# Nanobody substitutions against a HicB-like antitoxin

The starting design is a 118-residue nanobody modelled against a HicB-like antitoxin protein from Providencia, possibly a single domain of it.

Target: MFTYPVKLEKDKATGMYVASCRDLPLMNSVGDSIQCTLQESIHGLVTAVSIEIDEGRTIPSGSKIKNGEYAIPLPEWVATKASLHNAMIESGLQNTE

Starting nanobody: QVQLVESGGGLVQPGGSLRLSCVASGFTVRYYLMNWFRQAPGKEREFVAGVPGGSSYTYYADSVKGRFTVSRDDAKNTVYLQMNSLKPEDTGVYYCKRLGYNKEEDLWGQGTQVTVSS

Here is the predicted structure of the unmutated complex.
Amino acid sequence: MFTYPVKLEKDKATGMYVASCRDLPLMNSVGDSIQCTLQESIHGLVTAVSIEIDEGRTIPSGSKIKNGEYAIPLPEWVATKASLHNAMIESGLQNTE
Amino acid sequence: QVQLVESGGGLVQPGGSLRLSCVASGFTVRYYLMNWFRQAPGKEREFVAGVPGGSSYTYYADSVKGRFTVSRDDAKNTVYLQMNSLKPEDTGVYYCKRLGYNKEEDLWGQGTQVTVSS
């Protein structure tokens, strides 16, 4: 349910790898290798989901992986938080903090 | 209207320090990958420093490591570049950049001039 397709691209201008997610436009992470950038992608996904929750938006399910993408799952506690948040939105109970 | 406005540039002697500011309008800087670039006369823009959205991870061009520090103040919607131990080769126009999800969404500021001269 909350496993996301992460794309890595090498940025010519910086020489770094940059990760993005087509389901979560605010997801980003950076690293000096593919492995490092994938490790940072977990944090990037958590941050993107946290922002969407704070903004009161529904957390999308991860799309089916395409060639060249990496399947990265949310940590269990974040996935639980995302599920509860989505359920509150569906019932009409939004976060009003 | 989204924009980035750099400030804090000026004339400084070698070994001096400057702090550049990049104030964002129309979007929340905390969410985006933010970079500093610079351009000397007759040269292409080159990467200086960066920070990804929602993170304290920072990364630098080799030429500025240990001398420059990029930081973000979410409350002021501002990115800073602290430049220490400045050298004449650091002279140029410094630009703040927001990386978009794709290249068409990249956003640049107008730049601020830094001149390091004895």
């Amino acid at each position: 349910m909350f496993t996301y397709p992460v794309k890595l691209e090498k940025d010519k201008a910086t020489g770094m790898y940059v990760a993005s997610c087509r389901d979560l436009p605010l997801m980003n992470s950076v690293g000096d290798s593919i492995q490092c950038t994938l490790q940072e992608s977990i944090h990037g996904l958590v941050t993107a989901v946290s922002i969407e929750i704070d903004e009161g938006r529904t957390i999308p399910s991860g799309s089916k992986i395409k060639n060249g993408e990496y399947a990265i799952p949310l940590p269990e506690w974040v996935a639980t938080k995302a599920s509860l948040h989505n359920a509150m939105i569906e019932s009409g109970l939004q976060n009003t903090e | 209207q989204v924009q980035l406005v750099e400030s804090g540039g000026g004339l400084v002697q070698p070994g001096g320090s400057l702090r550049l500011s990049c104030v964002a309008s129309g979007f929340t800087v905390r969410y985006y990958l933010m970079n500093w670039f610079r351009q000397a006369p007759g040269k292409e823009r080159e990467f200086v420093a960066g920070v990804p959205g929602g993170s304290s991870y920072t990364y630098y061009a080799d030429s500025v490591k240990g001398r420059f520090t990029v930081s973000r103040d979410d409350a002021k919607n501002t990115v800073y570049l602290q430049m220490n131990s400045l050298k004449p080769e650091d002279t140029g126009v410094y630009y703040c950049k927001r990386l978009g999800y794709n290249k068409e969404e990249d956003l640049w500021g107008q730049g601020t001039q830094v001149t390091v001269s004895s």

Numbering is sequential along each chain and follows no antibody scheme. In CDR1, the nanobody's Tyr31 lies against target Leu26 and Ile51 and hydrogen-bonds to target Asn28 and Glu55, while Leu33 covers the target's strand residues Val18 and Val30. In CDR2, Gly53 makes a backbone hydrogen bond with target Asn28, Tyr57 meets target Val30, and Tyr59 meets target Met16 and Val30. CDR3 places Tyr101 against target Ser20 and Arg22, and framework Phe37 and Phe47 rest on target Ala13 and Thr14.

All structures and effects here are computed from predicted interfaces, not measured. Each variant substitutes nanobody residues in the reference, the best design so far, and replaces it only by improving on it.

## 1. Position 101

What happens when Tyr101 to Glu is made in CDR3?

The substitution is predicted to be neutral, and the starting design remains the reference. The tyrosine lies against target Ser20 and Arg22, whereas glutamate only grazes target Pro25 and forms no salt bridge with the arginine. The ring's contacts therefore seem to contribute little.

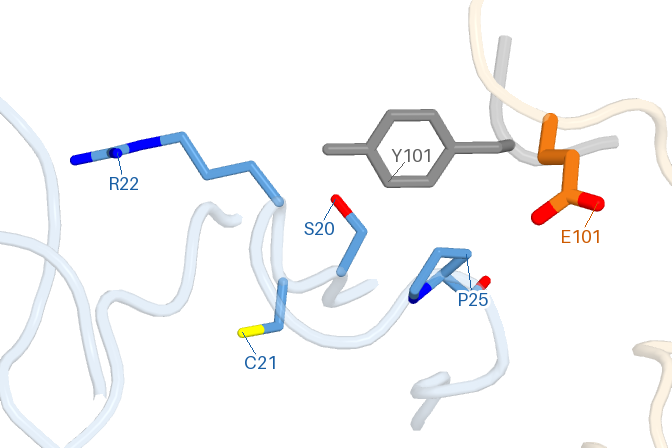
Tyr101 to Glu near target Ser20, Arg22 and Pro25, with the old side chain gray, the new one orange and target residues blue. These views use one predicted model apiece and draw its polar contacts as dashes; some don't hold up in repeat predictions, and the text doesn't count them.

## 2. Positions 52 and 55

How does CDR2 respond to Pro52 to Val with Ser55 to Ala?

Computed binding goes down sharply, and neither is kept. Pro52 only brushes target Asn28 and Val30, as Ser55 does target His43, yet the variant cannot be placed reliably on the target. Such light contacts do not explain the loss. Proline restricts the backbone, so it may be holding the loop in shape.

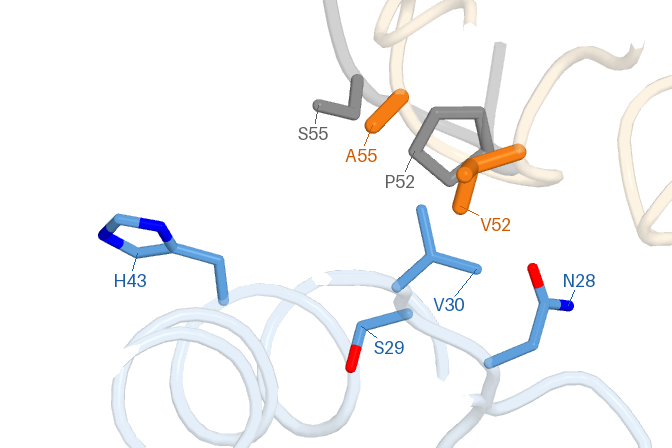
Pro52 to Val and Ser55 to Ala near target Asn28, Val30 and His43.

## 3. Positions 52 and 57

What follows from Pro52 to Ala and Tyr57 to Glu, both in CDR2?

The pair is predicted to be strongly deleterious and is dropped. No dependable binding arrangement emerges. The proline is again missing, and the ring that covered target Val30 gives way to a charge poorly suited to a hydrophobic surface. Either could be responsible.

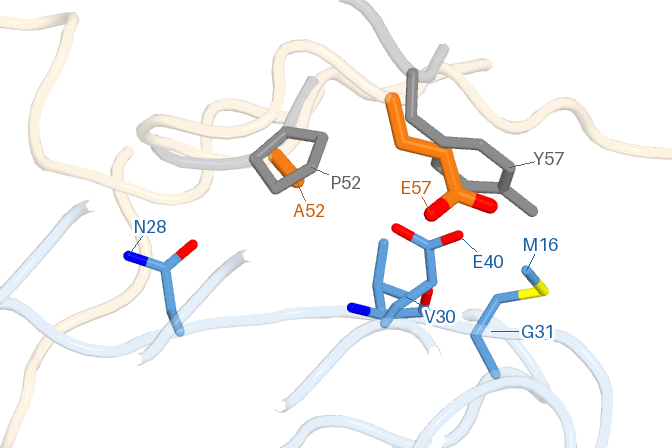
Tyr57 to Glu and Pro52 to Ala near target Met16, Val30 and Glu40.

## 4. Positions 33 and 52

What is the effect of Leu33 to Ala in CDR1 with Pro52 to Arg in CDR2?

Predicted affinity falls steeply, so the reference stands. The variant's placement is uncertain. Alanine is probably too short to cover target Val18 and Val30 as leucine does, and arginine puts a long, charged chain where the compact proline was. Their separate effects are unknown.

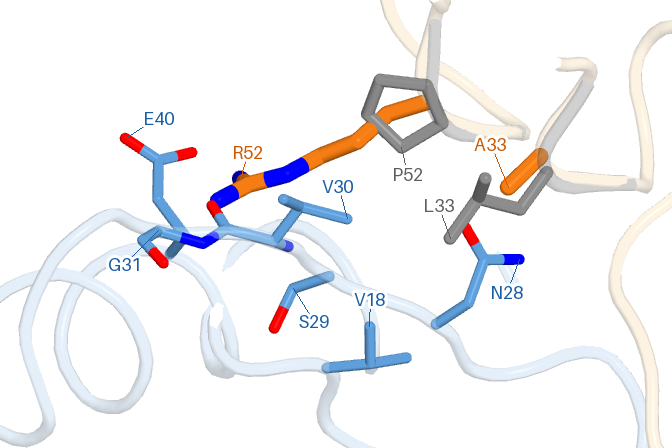
Pro52 to Arg and Leu33 to Ala, laid onto the earlier design's pose, near target Val18, Asn28 and Val30.

## 5. Position 31

How does Tyr31 to Asn in CDR1 fare?

This single substitution is predicted to be highly deleterious and is discarded. The model no longer settles on a trustworthy complex. Tyrosine offers a broad ring to target Leu26 and Ile51 and a hydroxyl that reaches target Glu55. Asparagine can hydrogen-bond too, but presumably lacks the length and nonpolar surface to do both jobs.

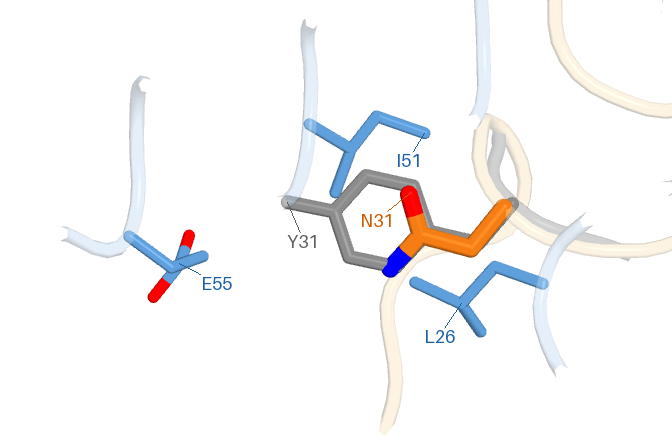
Tyr31 to Asn near target Leu26, Ile51 and Glu55.

## 6. Positions 53 and 54

What do Gly53 to Ser and Gly54 to Ser do in CDR2?

Computed binding goes up greatly, and this variant becomes the reference. Ser53 keeps the backbone hydrogen bond to target Asn28 and adds a second bond to it. Ser54 sits against target His43, which glycine hardly reached. Small polar side chains appear to suit this surface and may also steady the loop, though the credit belongs to the pair.

Elsewhere, the nanobody's Arg30 gains a salt bridge with target Asp54, and Ser56 a hydrogen bond with target Glu40. Leu33 trades target Val18 for Asn28, while Tyr31 loses its backbone bond to that asparagine.

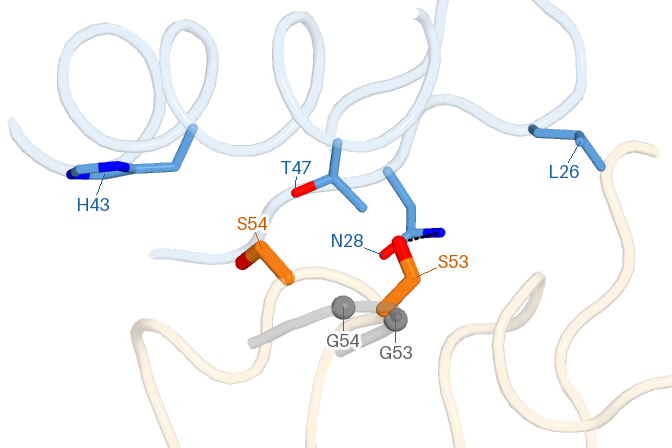
Gly53 to Ser and Gly54 to Ser near target Asn28, His43 and Thr47.

## 7. Positions 33 and 59

Where does Leu33 to Tyr in CDR1, with Tyr59 to Thr in CDR2, leave the design?

Predicted affinity falls a long way, and both are set aside. Tyr33 keeps target Val30 but loses Asn28, and the shorter Thr59 keeps target Met16 and Val30 but loses Thr14. Although Tyr31 regains its backbone bond, Arg30 loses its salt bridge and Tyr57 leaves target Met16, suggesting a shifted fit.

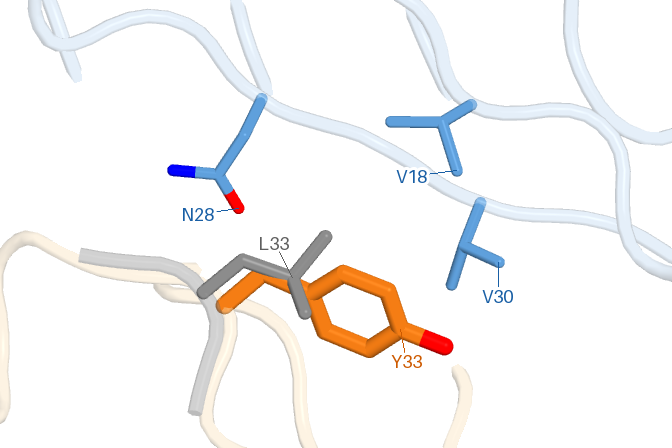
Leu33 to Tyr near target Val18, Asn28 and Val30.

## 8. Positions 54 and 59

What comes of Ser54 to Leu and Tyr59 to Gly in CDR2?

The combination is predicted to be severely deleterious and is not retained. It yields no reliable bound structure. Glycine removes the whole side chain that spanned target Thr14, Met16 and Val30, while leucine may fit poorly beside target His43.

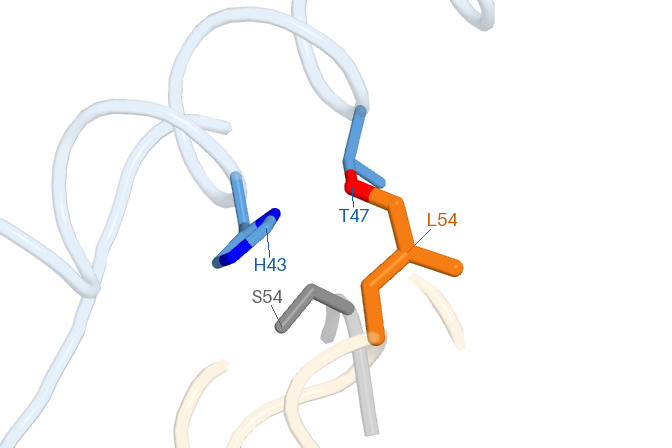
Ser54 to Leu near target His43 and Thr47.

## 9. Positions 30 and 33

How does CDR1 take Arg30 to Lys together with Leu33 to Ala?

Computed binding drops heavily, leaving the reference unchanged. Where this variant would sit is unclear. Arg30 had touched target Ile51 and paired with target Asp54; lysine preserves the charge but has a different reach. Alanine gives up most of the side chain that met target Asn28 and Val30. It seems the more drastic change, but is not tested alone.

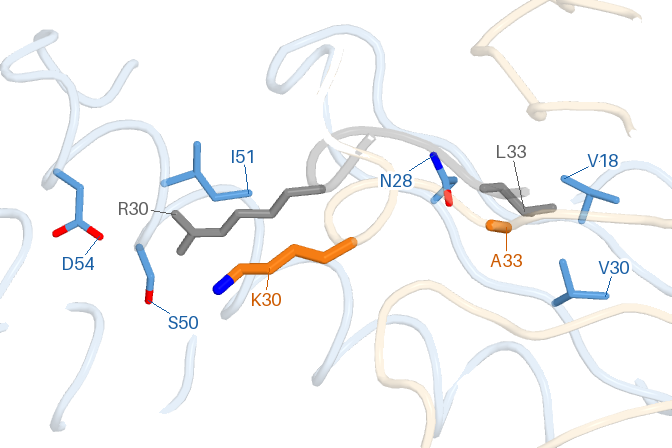
Leu33 to Ala and Arg30 to Lys near target Asn28, Val30, Ile51 and Asp54.

## 10. Position 33

What does Leu33 to Tyr do on its own?

Predicted affinity again falls sharply, and leucine stays. This time no convincing complex forms in the model. Tyrosine is damaging even with Tyr59 intact, which suggests that its large ring fits badly in the space beside target Asn28 and Val30.

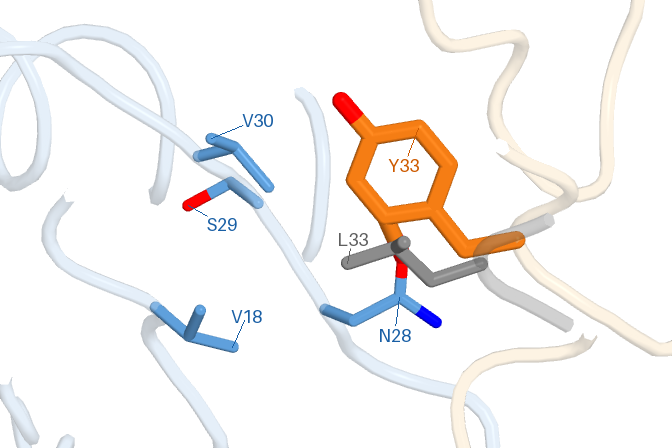
Leu33 to Tyr near target Val18, Asn28, Ser29 and Val30.

## 11. Position 33

And what does Leu33 to Ile do?

It is predicted to be beneficial, and Ile33 joins the reference. Both residues contact target Asn28 and Val30, so the contacts alone do not explain the gain. Isoleucine has the same size but branches nearer the backbone, which may give a closer fit or a steadier local structure.

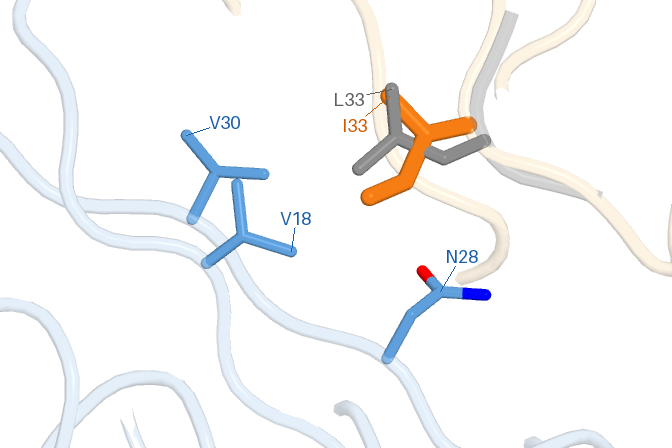
Leu33 to Ile near target Val18, Asn28 and Val30.

## 12. Positions 31 and 54

What results from Tyr31 to His in CDR1 and Ser54 to Trp in CDR2?

Computed binding goes down by a wide margin, so neither is adopted. His31 still meets target Leu26 and Ile51 and makes a backbone bond to target Asn28, but misses Glu55. Trp54 spreads over target Glu40 and His43, while Ser56 loses its hold on both and Arg30 loses its salt bridge. The large ring may be displacing its neighbour.

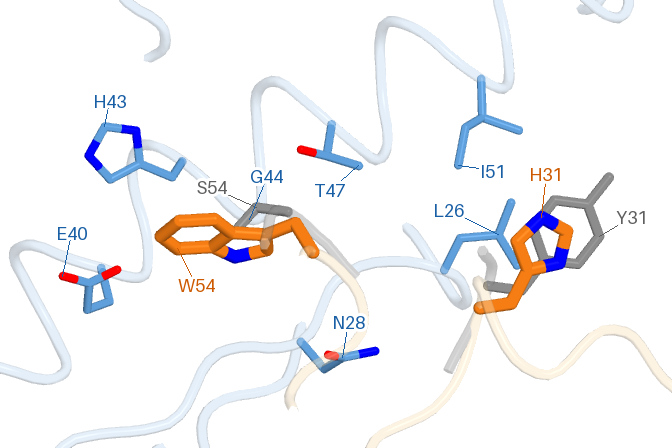
Tyr31 to His and Ser54 to Trp near target Leu26, Asn28, Glu40, His43 and Ile51.

## 13. Positions 32 and 56

How do Tyr32 to Val in CDR1 and Ser56 to Gly in CDR2 affect the design?

They are predicted to be strongly deleterious together and are left behind. Position 32 only skims target Asn28 either way. Ser56, however, had bonded to target Glu40 and touched His43, and glycine makes no lasting contact. The bonds from Arg30 to target Asp54 and Tyr31 to target Glu55 also disappear. New contacts from CDR3 to target Val18 and Asn28 evidently do not compensate.

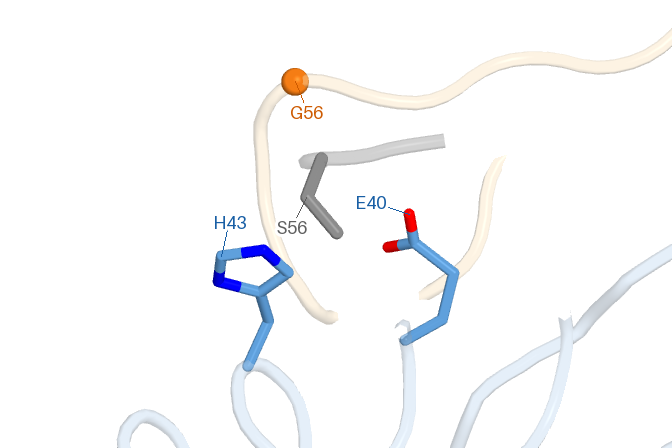
Ser56 to Gly near target Glu40 and His43.

## 14. Positions 54 and 59

What happens in CDR2 with Ser54 to Tyr and Tyr59 to Phe?

Predicted affinity is far lower, and the reference holds. Phe59 retains tyrosine's contacts with target Thr14, Met16 and Val30. Tyr54 leaves target His43 for Thr47 and Ile51, where it may disturb CDR1, since Arg30 and Tyr31 lose their bonds to target Asp54 and Glu55. That points toward position 54 without isolating it.

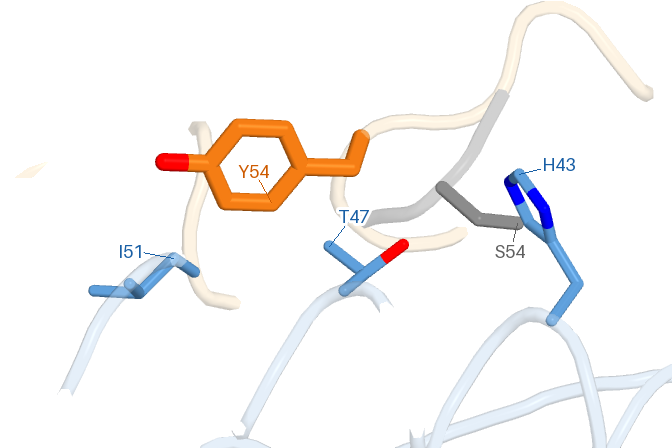
Ser54 to Tyr near target His43, Thr47 and Ile51.

## 15. Positions 101 and 102

How does CDR3 respond to Tyr101 to Leu with Asn102 to Ile?

Computed binding goes up, and both substitutions enter the reference. Tyr101, by now only grazing target Pro25, becomes a leucine lightly touching target Val18, Ala19, Ser20, Met27 and Asn28. Asn102 had no stable contact, whereas Ile102 rests on target Ser20, and the nanobody's Leu99 now meets target Val18. Together, the aliphatic side chains seem to seat CDR3 better on this strand.

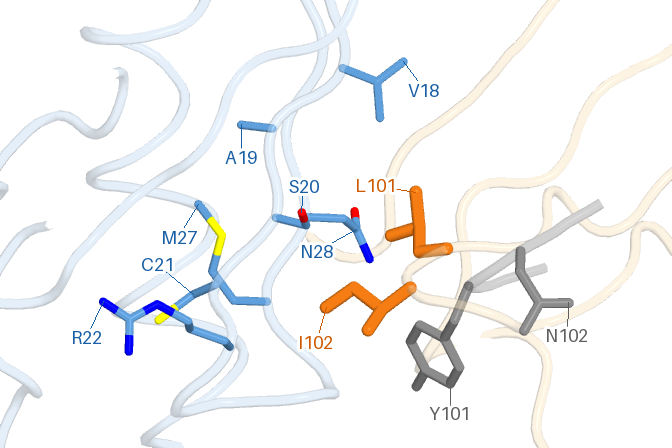
Tyr101 to Leu and Asn102 to Ile near target Val18, Ala19, Ser20, Met27 and Asn28.

## 16. Positions 53 and 59

What is the effect of Ser53 to Gly and Tyr59 to Trp in CDR2?

The pair is predicted to be highly deleterious and is rejected. The variant finds no well-defined position on the target. Glycine cannot supply serine's side-chain hydrogen bond to target Asn28, and tryptophan may be too broad for the site on target Met16 and Val30. The two effects cannot be separated.

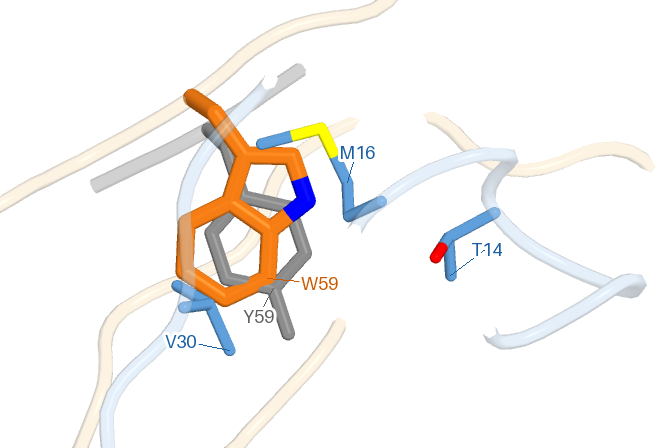
Tyr59 to Trp near target Thr14, Met16 and Val30.

## 17. Positions 54 and 57

What follows from Ser54 to Phe and Tyr57 to Asn in CDR2?

Predicted affinity falls steeply, and neither is carried forward. Phe54 touches target Ser29, His43 and Gly44. Asn57, though, exchanges tyrosine's broad contact with target Met16, Val30, Gly31, Cys36 and Glu40 for a hydrogen bond to the Val30 backbone. Tyr31 and Ser56 also lose their bonds to target Glu55 and Glu40. The new contacts appear to be a poor trade.

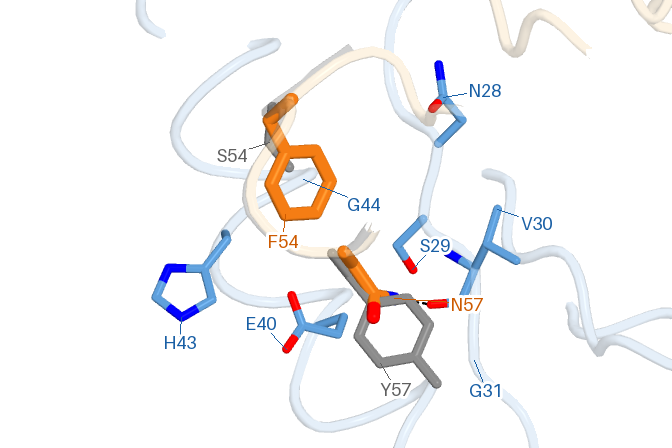
Tyr57 to Asn and Ser54 to Phe near target Ser29, Val30, Glu40 and His43.

## 18. Position 57

How does Tyr57 to Val in CDR2 fare alone?

Computed binding goes down greatly, so tyrosine stays. Valine reaches only target Glu40, abandoning Met16, Val30, Gly31 and Cys36. Hydrophobicity alone is apparently insufficient: the site seems to need a ring that spans from the target's strands to its helix.

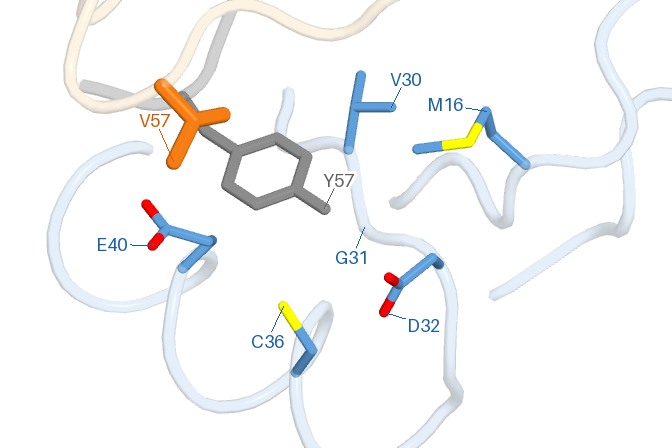
Tyr57 to Val near target Met16, Val30, Gly31, Cys36 and Glu40.

## The resulting design

The best design is variant 15, which carries Leu33 to Ile, Gly53 to Ser, Gly54 to Ser, Tyr101 to Leu and Asn102 to Ile. Its interface is confidently modelled, and its predicted binding is far better than that of the starting design.

Final nanobody: QVQLVESGGGLVQPGGSLRLSCVASGFTVRYYIMNWFRQAPGKEREFVAGVPSSSSYTYYADSVKGRFTVSRDDAKNTVYLQMNSLKPEDTGVYYCKRLGLIKEEDLWGQGTQVTVSS

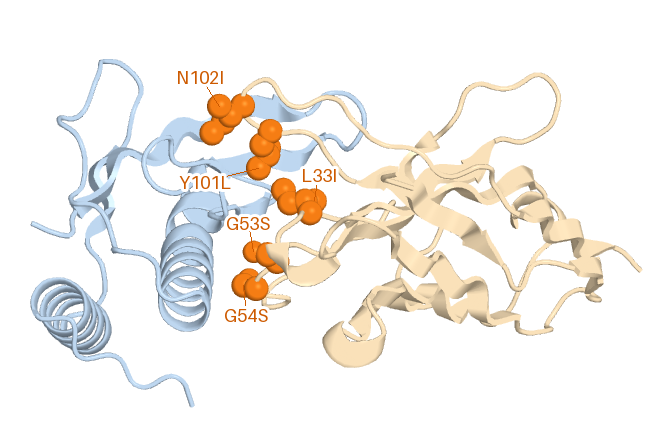
The whole final complex, with the target pale blue, the nanobody pale orange and side chains that differ from the start as orange spheres.

## What this target wants

The predictions favor tyrosines at nanobody positions 31 and 57, where single substitutions to smaller residues are very costly. Tyr31 covers target Leu26 and Ile51 while bonding to Glu55, and Tyr57 spans the surface from target Met16 and Val30 to Glu40. Position 33 favors a medium aliphatic side chain against target Asn28 and Val30, with isoleucine ahead of leucine and tyrosine far behind.

Evidence from paired substitutions favors small polar residues in CDR2: Ser53 at target Asn28, Ser54 at His43 and Ser56 at Glu40. It also favors aliphatic Leu101 and Ile102 near target Val18 and Ser20. Arg30 still touches target Ile51, but its salt bridge is absent from the final model and so appears dispensable.

The predictions argue against shrinking Tyr31 or Tyr57 and against tyrosine at position 33. Every variant that replaces Pro52 or Tyr59, puts alanine at 33 or adds a bulky side chain at 54 also fares much worse, although each carries a second substitution that may share the blame.